# Tuning a nanobody against a Hyphomicrobiales invasion protein

The target, an invasion protein from Hyphomicrobiales (possibly one domain of it): MKHLTSPTVLLALICAGSAFAQAQRSPAAAQGQQRPAAAAPAPGGVSQPDNTTATYGDWTHRCQQGVGTRICEVVQTLQVQGQQGPVALVAVGRPVKTEPYKLVVQVAPNVTLGPNAGVRVALGEKDEGTLAAFSRCIPGGCFAEVSMSEDLLKRWRGYSDGGQLRFQDAANRPVTLPFSFRGFQAAAEALAREP

The starting nanobody: DVQLVESGGGLVQPGGSLRLSCAYSGSIRFIYAMDWYRQAPGKERELVAGIVRTLGSGADSTNYADSVKGRFTISRDSAKNTVYLQMNSLKPEDTAVYYCNARIPYLGKEYDYWGQGTQVTVSS

Predicted complex (target, then binder):
């Protein structure tokens, strides 16, 4: 007898939509049991590589020893008066020396997602800007990324006015955050000289 | 550079309290994610508590291992560049080396930084 057919089983799949809304509740810190115990480092954390930093105006050139390679970036942390802590980060570097430079922006998680969603990174108010597309979100914020051409990097190194980050918050309202190019040329020169 | 220095460990009787501190230094002005781990002799290192700050809002989100919920509290003092672990109602099974961990992004990838650890011993 044919008793296996049940349209009821197929209807249960409709409830999967509610689990989508809870994916936002999976911050790395909120799931302490989700991060298995790391392999024990050498005693007292001495296995961590040496790190270096240097500040150039509003930009910091920083490096850490990665697995088999040194990983360097120049980074700016954006503050807004009256806010506790930073509101965004802007970073430029190469995770692998054979790859193009990469532009990475981190912003608050309250953003619009979807096709072509991201952060426009502009050299002044009249510039259309370069779109860094959102790649992932974590509890601390969302990352937007784009490859940075040699021509774009040269434009940045020669630029002396303020920049803008432009994106849409979760209510589709435009947000503009100013950032600084003060010291970027010197920081980028330091970054370019890394072996 | 980033340096993490734990302090506040020691010997304490069962039912007692300790507060661990993790001071961070270097050119990084803000660390979004910091955790406390512990490792007892012969055991794997395990997560104890974590704290994550959200960009823009500045709100902290905390989490705890089940074995310490209700007894341990993680907190942050950004003005002092310090994260704390308040440990109350301590039990002998809380005896371990406690490690501070920071997760710091470089080009959108997070890297772990570890302190050297501080010993906590709970015994009569």
């Amino acid at each position: 007898m044919k008793h296996l057919t049940s349209p009821t089983v197929l209807l249960a799949l409709i409830c999967a939509g509610s689990a989508f809304a809870q994916a936002q509740r999976s911050p790395a810190a909120a799931q302490g049991q989700q991060r298995p115990a790391a392999a024990a480092p050498a005693p007292g954390g001495v296995s961590q590589p040496d790190n270096t930093t240097a500040t150039y105006g509003d930009w910091t050139h920083r490096c850490q020893q990665g697995v088999g390679t040194r990983i360097c970036e120049v980074v700016q942390t954006l503050q807004v008066q009256g806010q506790q802590g930073p509101v965004a980060l802007v970073a430029v570097g190469r995770p692998v020396k054979t790859e193009p430079y990469k532009l990475v922006v981190q912003v608050a998680p309250n953003v619009t997602l979807g096709p072509n969603a991201g952060v426009r990174v502009a050299l002044g108010e009249k510039d259309e800007g370069t779109l860094a597309a959102f790649s992932r979100c974590i509890p601390g914020g969302c990352f937007a990324e784009v490859s940075m051409s040699e021509d774009l990097l040269k434009r940045w190194r020669g630029y002396s006015d303020g920049g803008q980050l432009r994106f849409q918050d979760a209510a589709n309202r435009p947000v503009t955050l100013p950032f600084s190019f003060r010291g970027f040329q010197a920081a980028a020169e330091a970054l370019a000289r890394e072996p | 550079d980033v340096q993490l220095v734990e302090s506040g460990g020691g010997l304490v009787q069962p039912g007692g309290s300790l507060r661990l501190s993790c001071a961070y230094s270097g050119s990084i002005r803000f660390i979004y994610a910091m955790d406390w781990y512990r490792q007892a002799p012969g055991k794997e290192r395990e997560l104890v508590a974590g704290i994550v700050r959200t960009l823009g809002s500045g709100a902290d989100s905390t989490n705890y291992a089940d074995s310490v919920k209700g007894r341990f509290t993680i907190s942050r003092d950004s003005a002092k560049n310090t994260v704390y672990l308040q440990m109350n109602s301590l039990k002998p099974e809380d005896t371990a080396v406690y490690y501070c961990n920071a997760r710091i992004p470089y080009l959108g990838k997070e890297y772990d930084y570890w302190g050297q650890g501080t010993q906590v011993t709970v015994s009569s």

The site consisted mostly of strands, including target Arg62, Gln64, Ile71, Glu73 and Phe143, bordered by loops carrying Pro86, Pro109 and Pro139. The binder's CDR3 lay on the strands, while CDR2 reached those prolines. Both chains are numbered sequentially, without an antibody scheme.

Nothing here was made or measured; all structures and outcomes are predictions. Each trial made swaps in the binder and was compared with the template, the best design so far.

## Trial 1: I28T/K109R/Y111F

I28T/K109R/Y111F was superior by the score and became the template. Binder Phe111 kept the tyrosine's contact with target Ile71 and added Gln64. Position 109 still only grazed the target, and 28 still made no steady contact. The pose shifted, and binder Arg29 gained a hydrogen bond to target Thr60. No single swap could be credited.

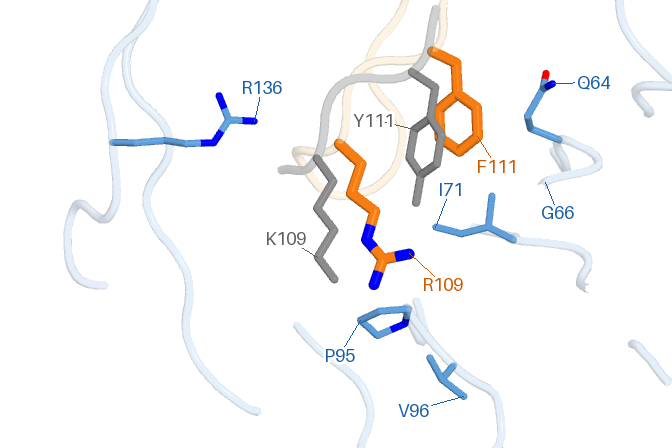
Y111F and K109R near target Gln64, Ile71 and Arg136, with old side chains gray, new ones orange and target residues blue. Each close-up shows one of several predicted models, with close polar atoms joined by dashes; some don't hold up in repeat predictions, and the text doesn't count them.

## Trial 2: R29F/T54A/Y106I

R29F/T54A/Y106I left the score essentially unchanged, and the template stayed. Binder Phe29 traded the Thr60 hydrogen bond for packing on target Arg62, and Ala54 added target Gly140 to its Pro109 contact. The smaller Ile106 kept target Gln64 and Glu73 but lost Arg62, Cys63 and Ile71. Gains and losses may have cancelled.

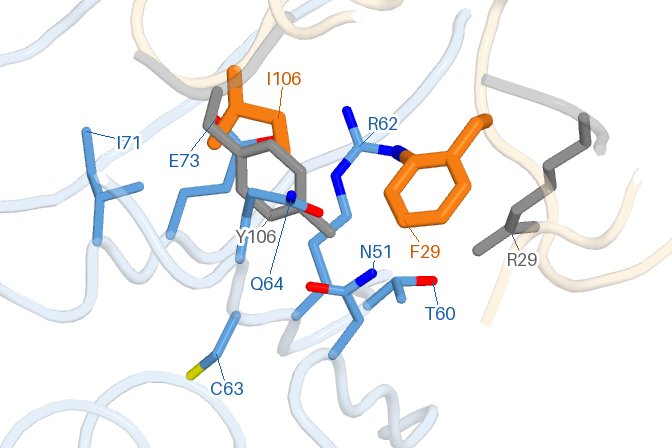
Y106I and R29F beside target Thr60, Arg62, Gln64 and Glu73.

## Trial 3: D35E/R103V/G108P

D35E/R103V/G108P was predicted to destabilize the complex severely, and no reliable pose emerged. Binder Asp35 had made no steady contact, and Arg103 had rested against the like-charged target Arg35. Gly108 had hydrogen-bonded through its backbone to target Arg136. Proline restricts the backbone and may have distorted CDR3, though it was not tried alone.

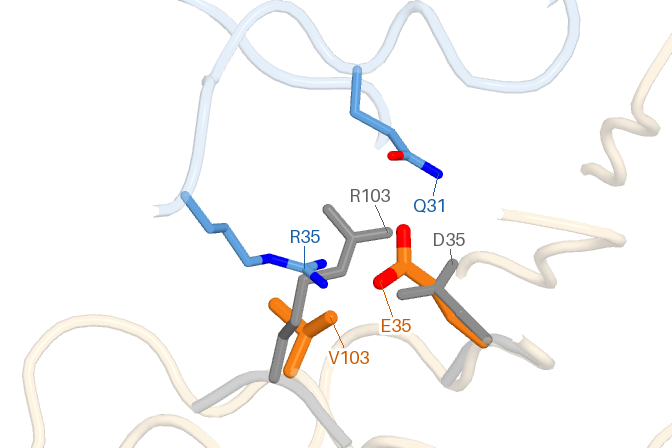
R103V and D35E laid onto the template's pose, with target Gln31 and Arg35.

## Trial 4: R103K/Y113F

The predicted effect of R103K/Y113F was neutral, so neither swap was kept. Binder Lys103 lost the contact with target Arg35, and Phe113, lacking a hydroxyl, lay against target Gln64 instead of hydrogen-bonding to it. Neither original interaction appeared essential.

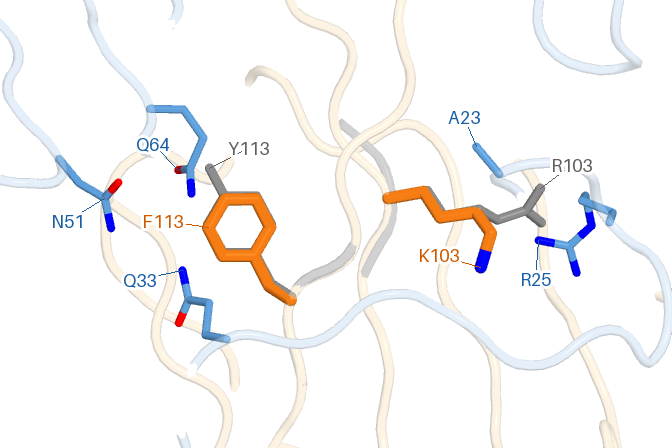
Y113F and R103K near target Gln33 and Gln64, with the old binder laid onto the new pose.

## Trial 5: F30R/L55K

F30R/L55K was far inferior by the score and could not be placed with confidence. Binder Phe30 had covered target Thr60, Arg62, Val75 and Thr77. Leu55 had nestled among target Pro86, Val87, Leu89, Gln106, Val107 and Ala108. Burying a charge in such largely nonpolar surroundings is costly, which could implicate either swap.

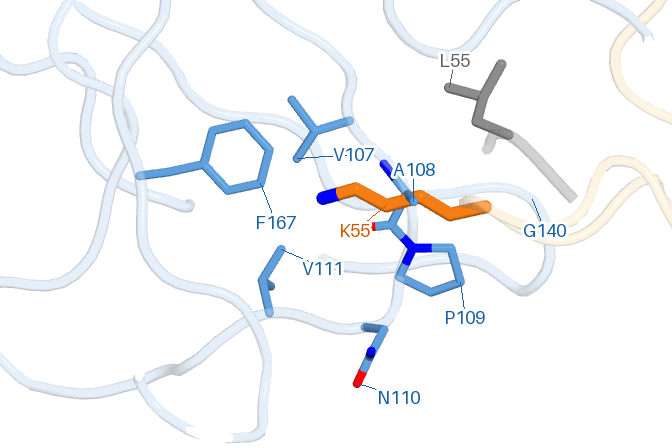
L55K laid onto the template's pose, near target Val107, Ala108 and Gly140.

## Trial 6: R29G/P105F

R29G/P105F was predicted to stabilize the complex, and both swaps were carried forward. Binder Phe105 preserved the proline's backbone hydrogen bond to target Arg62 and added packing on Ile138 and Phe143, a nonpolar patch suited to a ring. Gly29 gave up the Thr60 hydrogen bond, but CDR1 resettled: the backbones of binder Ser27 and Thr28 bonded to Arg62, and Phe30 moved from target Arg62 and Val75 to Pro86. Either change could have helped.

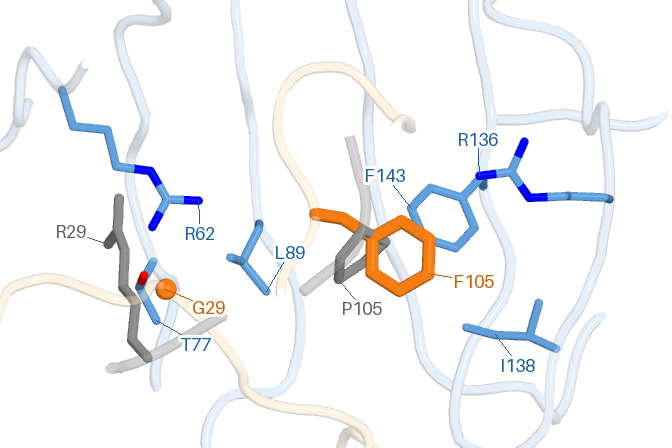
P105F and R29G near target Arg62, Ile138 and Phe143, with the old binder laid onto the new pose.

## Trial 7: I104E

For I104E the predicted effect was positive, making it the new template. Binder Ile104 had only brushed target Arg62, whereas glutamate formed a salt bridge with it, the likely source of the gain. As the pose adjusted, binder Thr28 met target Thr60 and made a new hydrogen bond to Arg62. The two CDR1 backbone bonds to Arg62 were lost, as was a bond from binder Tyr32 to target Gln106.

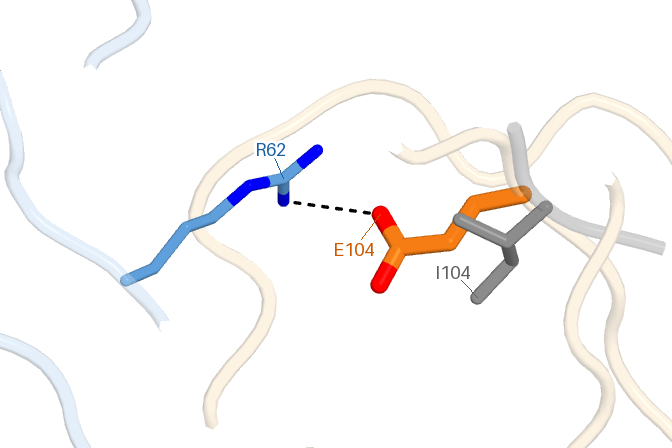
I104E beside target Arg62.

## Trial 8: Y106D

Y106D had a strongly negative predicted effect and yielded no trustworthy pose. Binder Tyr106 had spanned target Arg62, Cys63, Gln64, Ile71 and Glu73. Isoleucine had been tolerated here alongside other swaps, so the problem was probably more than the missing ring: aspartate offered little nonpolar surface and would bring a negative charge near Glu73.

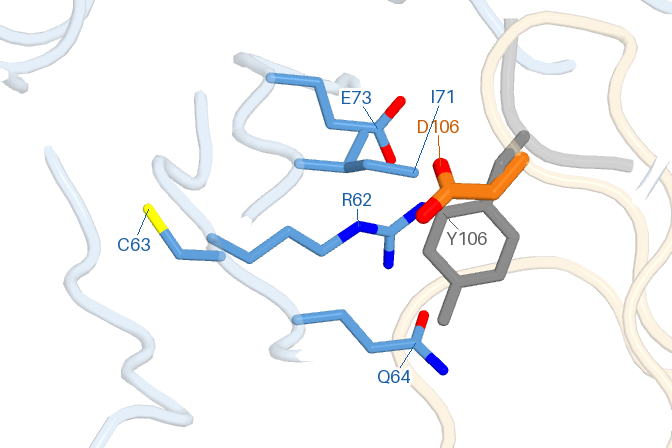
Y106D with target Arg62, Gln64, Ile71 and Glu73.

## Trial 9: T54P/G56A

By the score, T54P/G56A was greatly inferior. Binder Thr54 had touched target Pro109, and Gly56 had shared a backbone hydrogen bond with target Pro86. The new residues landed elsewhere, Pro54 on target Ile71 and Ala56 at Glu73 and Gly93, where CDR3 had been. Both swaps limit backbone freedom, so CDR2 may no longer have fitted its original site.

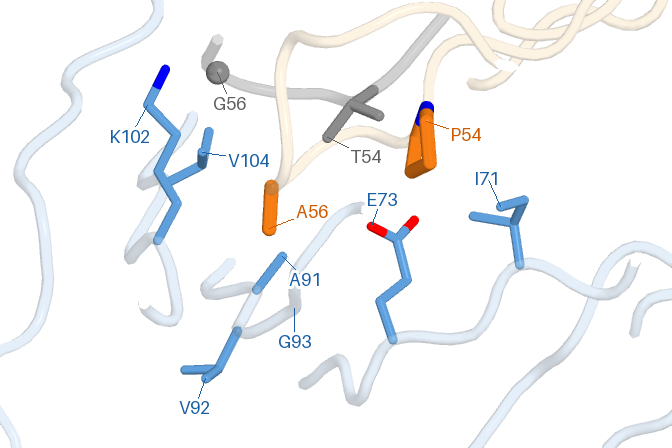
G56A and T54P near target Ile71, Glu73 and Gly93, with the old binder laid onto the new pose.

## Trial 10: F30T/G58L/F105K

F30T/G58L/F105K was predicted to destabilize the complex greatly, leaving its pose uncertain. Binder Phe30 had rested on target Pro86 and Leu89, and Phe105 on Ile138 and Phe143, while Gly58 had scarcely reached Gln84. Replacing both rings with polar side chains plausibly sacrificed two hydrophobic contacts, but the swaps could not be separated.

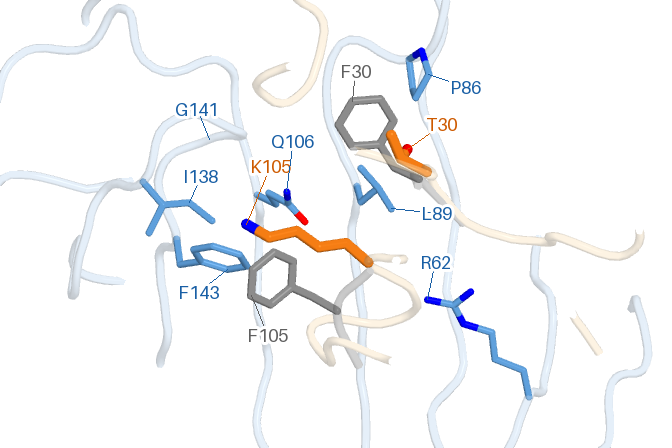
F105K and F30T laid onto the template's pose, near target Pro86, Leu89, Ile138 and Phe143.

## Trial 11: S57D

S57D made no real difference to the score and was not kept. Binder Ser57 had just skimmed target Gln83. Aspartate contacted Gln83 and Gln84 and hydrogen-bonded to the backbone of Gln84 and Gly85. These bonds to a loop may only have replaced bonds to water.

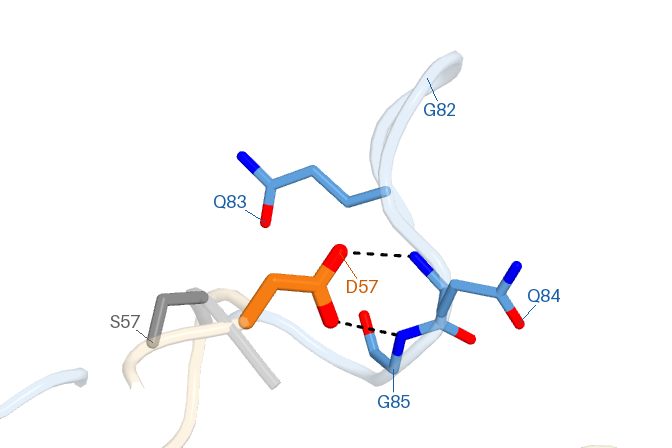
S57D beside target Gln83, Gln84 and Gly85.

## Trial 12: E104Q/D112N

The predicted effect of E104Q/D112N was negative. Binder Gln104, similar in shape to glutamate but uncharged, lost the salt bridge to target Arg62, and Thr28 lost its hold on Thr60 and Arg62. Asn112 reached target Gln33, where aspartate had made no steady contact. Together with trial 7, this suggested that the charge at 104 mattered.

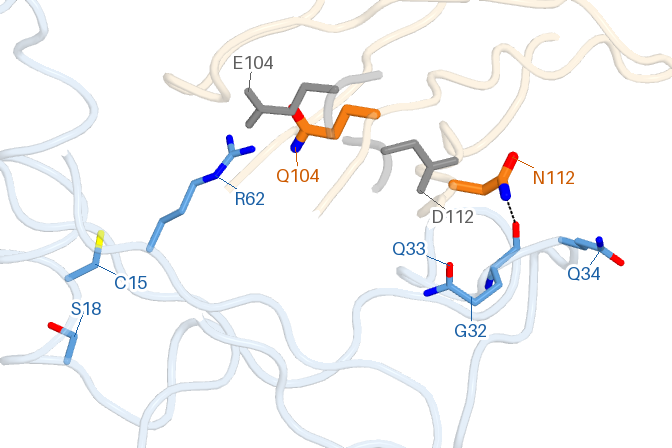
D112N and E104Q with target Gln33 and Arg62.

## Trial 13: Y106F

Y106F was about level with the template by the score, so tyrosine stayed. Despite a shift in pose, binder Phe106 touched the same target residues, including Arg62, Ile71 and Glu73. The hydroxyl appeared dispensable.

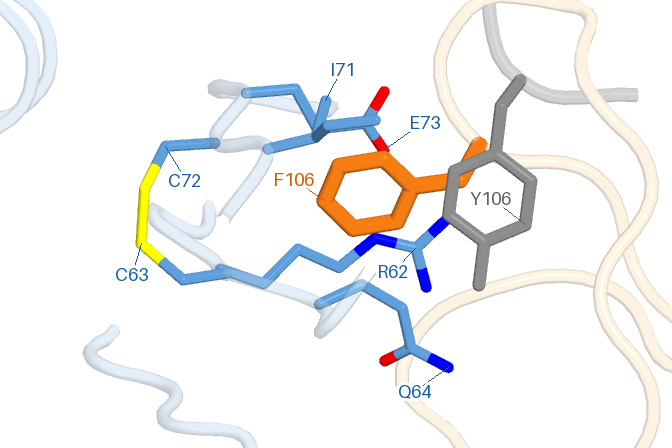
Y106F against target Arg62, Gln64, Ile71 and Glu73.

## Trial 14: L107G/R109M

L107G/R109M had a large negative predicted effect. Binder Leu107 had filled a pocket formed by target Ile71, Glu73, Ala91 through Pro95, and Val104. Glycine retained only the backbone hydrogen bond to Glu73. Met109 made firmer contact with Ile71 than arginine had, so the emptied pocket was the likelier cause.

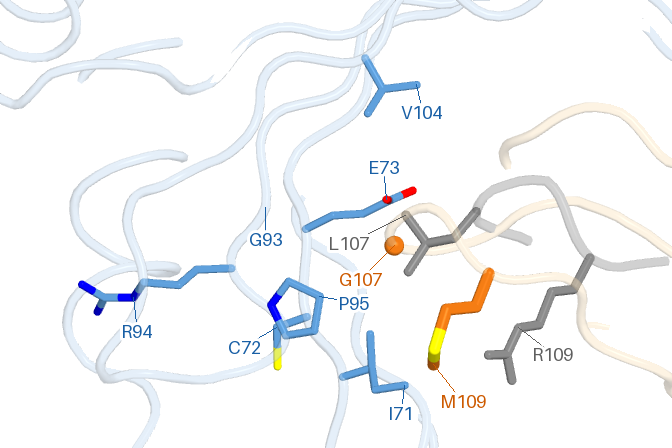
L107G and R109M near target Ile71, Glu73, Pro95 and Val104.

## Trial 15: L107E

L107E alone was predicted to destabilize the complex sharply. Binder Glu107 kept the backbone bond to target Glu73 and added a hydrogen bond to the backbone of Gly93. However, it lost most of leucine's packing and sat close to Glu73's negative charge. As with glycine, hydrogen bonding apparently could not replace a nonpolar side chain.

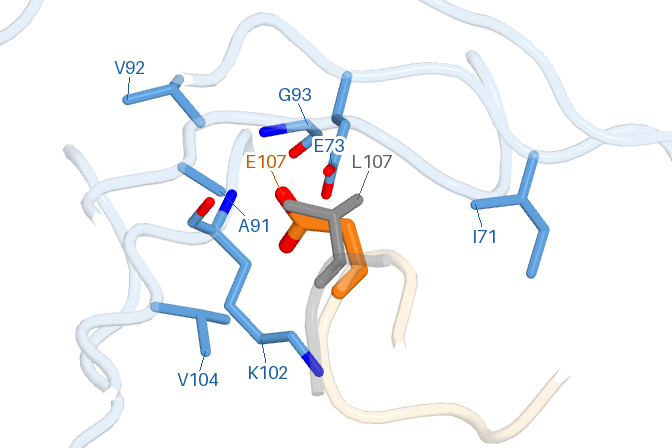
L107E among target Ile71, Glu73, Gly93 and Val104.

## Trial 16: F30Y/Y32L/R109M

F30Y/Y32L/R109M was inferior by the score. Binder Tyr30 kept target Pro86 but lost Leu89, Leu32 retained the tyrosine's contacts with target Ile138 and Gly140, and Met109 again met Ile71. In the shifted pose, binder Thr28 left target Thr60 and Arg62 for Thr53, and Tyr106 lost Ile71. The contacts did not single out one swap.

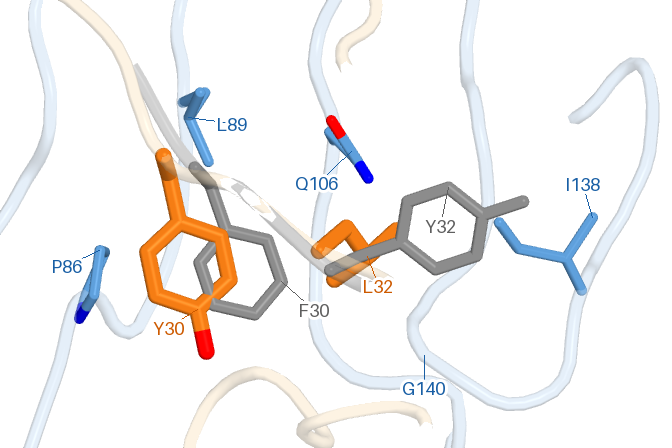
F30Y and Y32L near target Pro86, Leu89, Ile138 and Gly140.

## The final design

The best design came from trial 7 and carried I28T/R29G/I104E/P105F/K109R/Y111F. It was far superior to the start by the score, with a confidently predicted interface.

Its sequence: DVQLVESGGGLVQPGGSLRLSCAYSGSTGFIYAMDWYRQAPGKERELVAGIVRTLGSGADSTNYADSVKGRFTISRDSAKNTVYLQMNSLKPEDTAVYYCNAREFYLGREFDYWGQGTQVTVSS

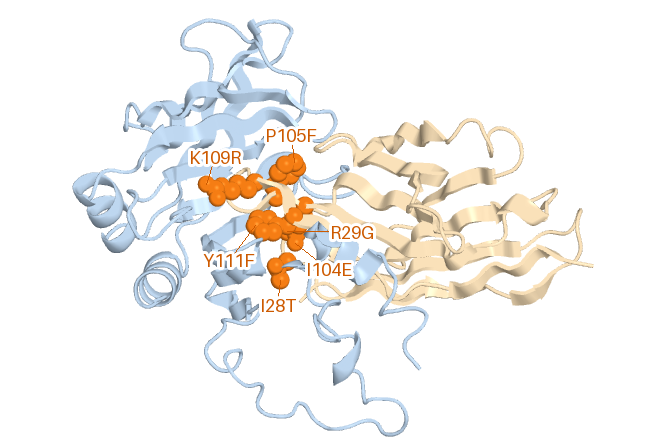
The final complex, with the target pale blue, the binder pale orange and side chains that differ from the start as orange spheres.

## What this target wants from a binder

The predictions favored a CDR3 combining one well-placed charge with nonpolar packing. The clearest preferences, from single swaps, were glutamate at binder 104 opposite target Arg62, leucine at 107 in the pocket by target Ala91 and Val104, and a hydrophobic side chain at 106, where tyrosine and phenylalanine were equivalent. Acids at 106 or 107, both near target Glu73, were strongly disfavored.

Evidence from combined swaps was less certain. It favored binder Phe105 on target Ile138 and Phe143, Phe111 by Gln64 and Ile71, and Phe30 and Leu55 around Pro86 and Leu89. It argued against charges at 30, 55 or 105, and against stiffening the backbone at 54, 56 or 108. Extra hydrogen bonds from position 57 brought no predicted benefit.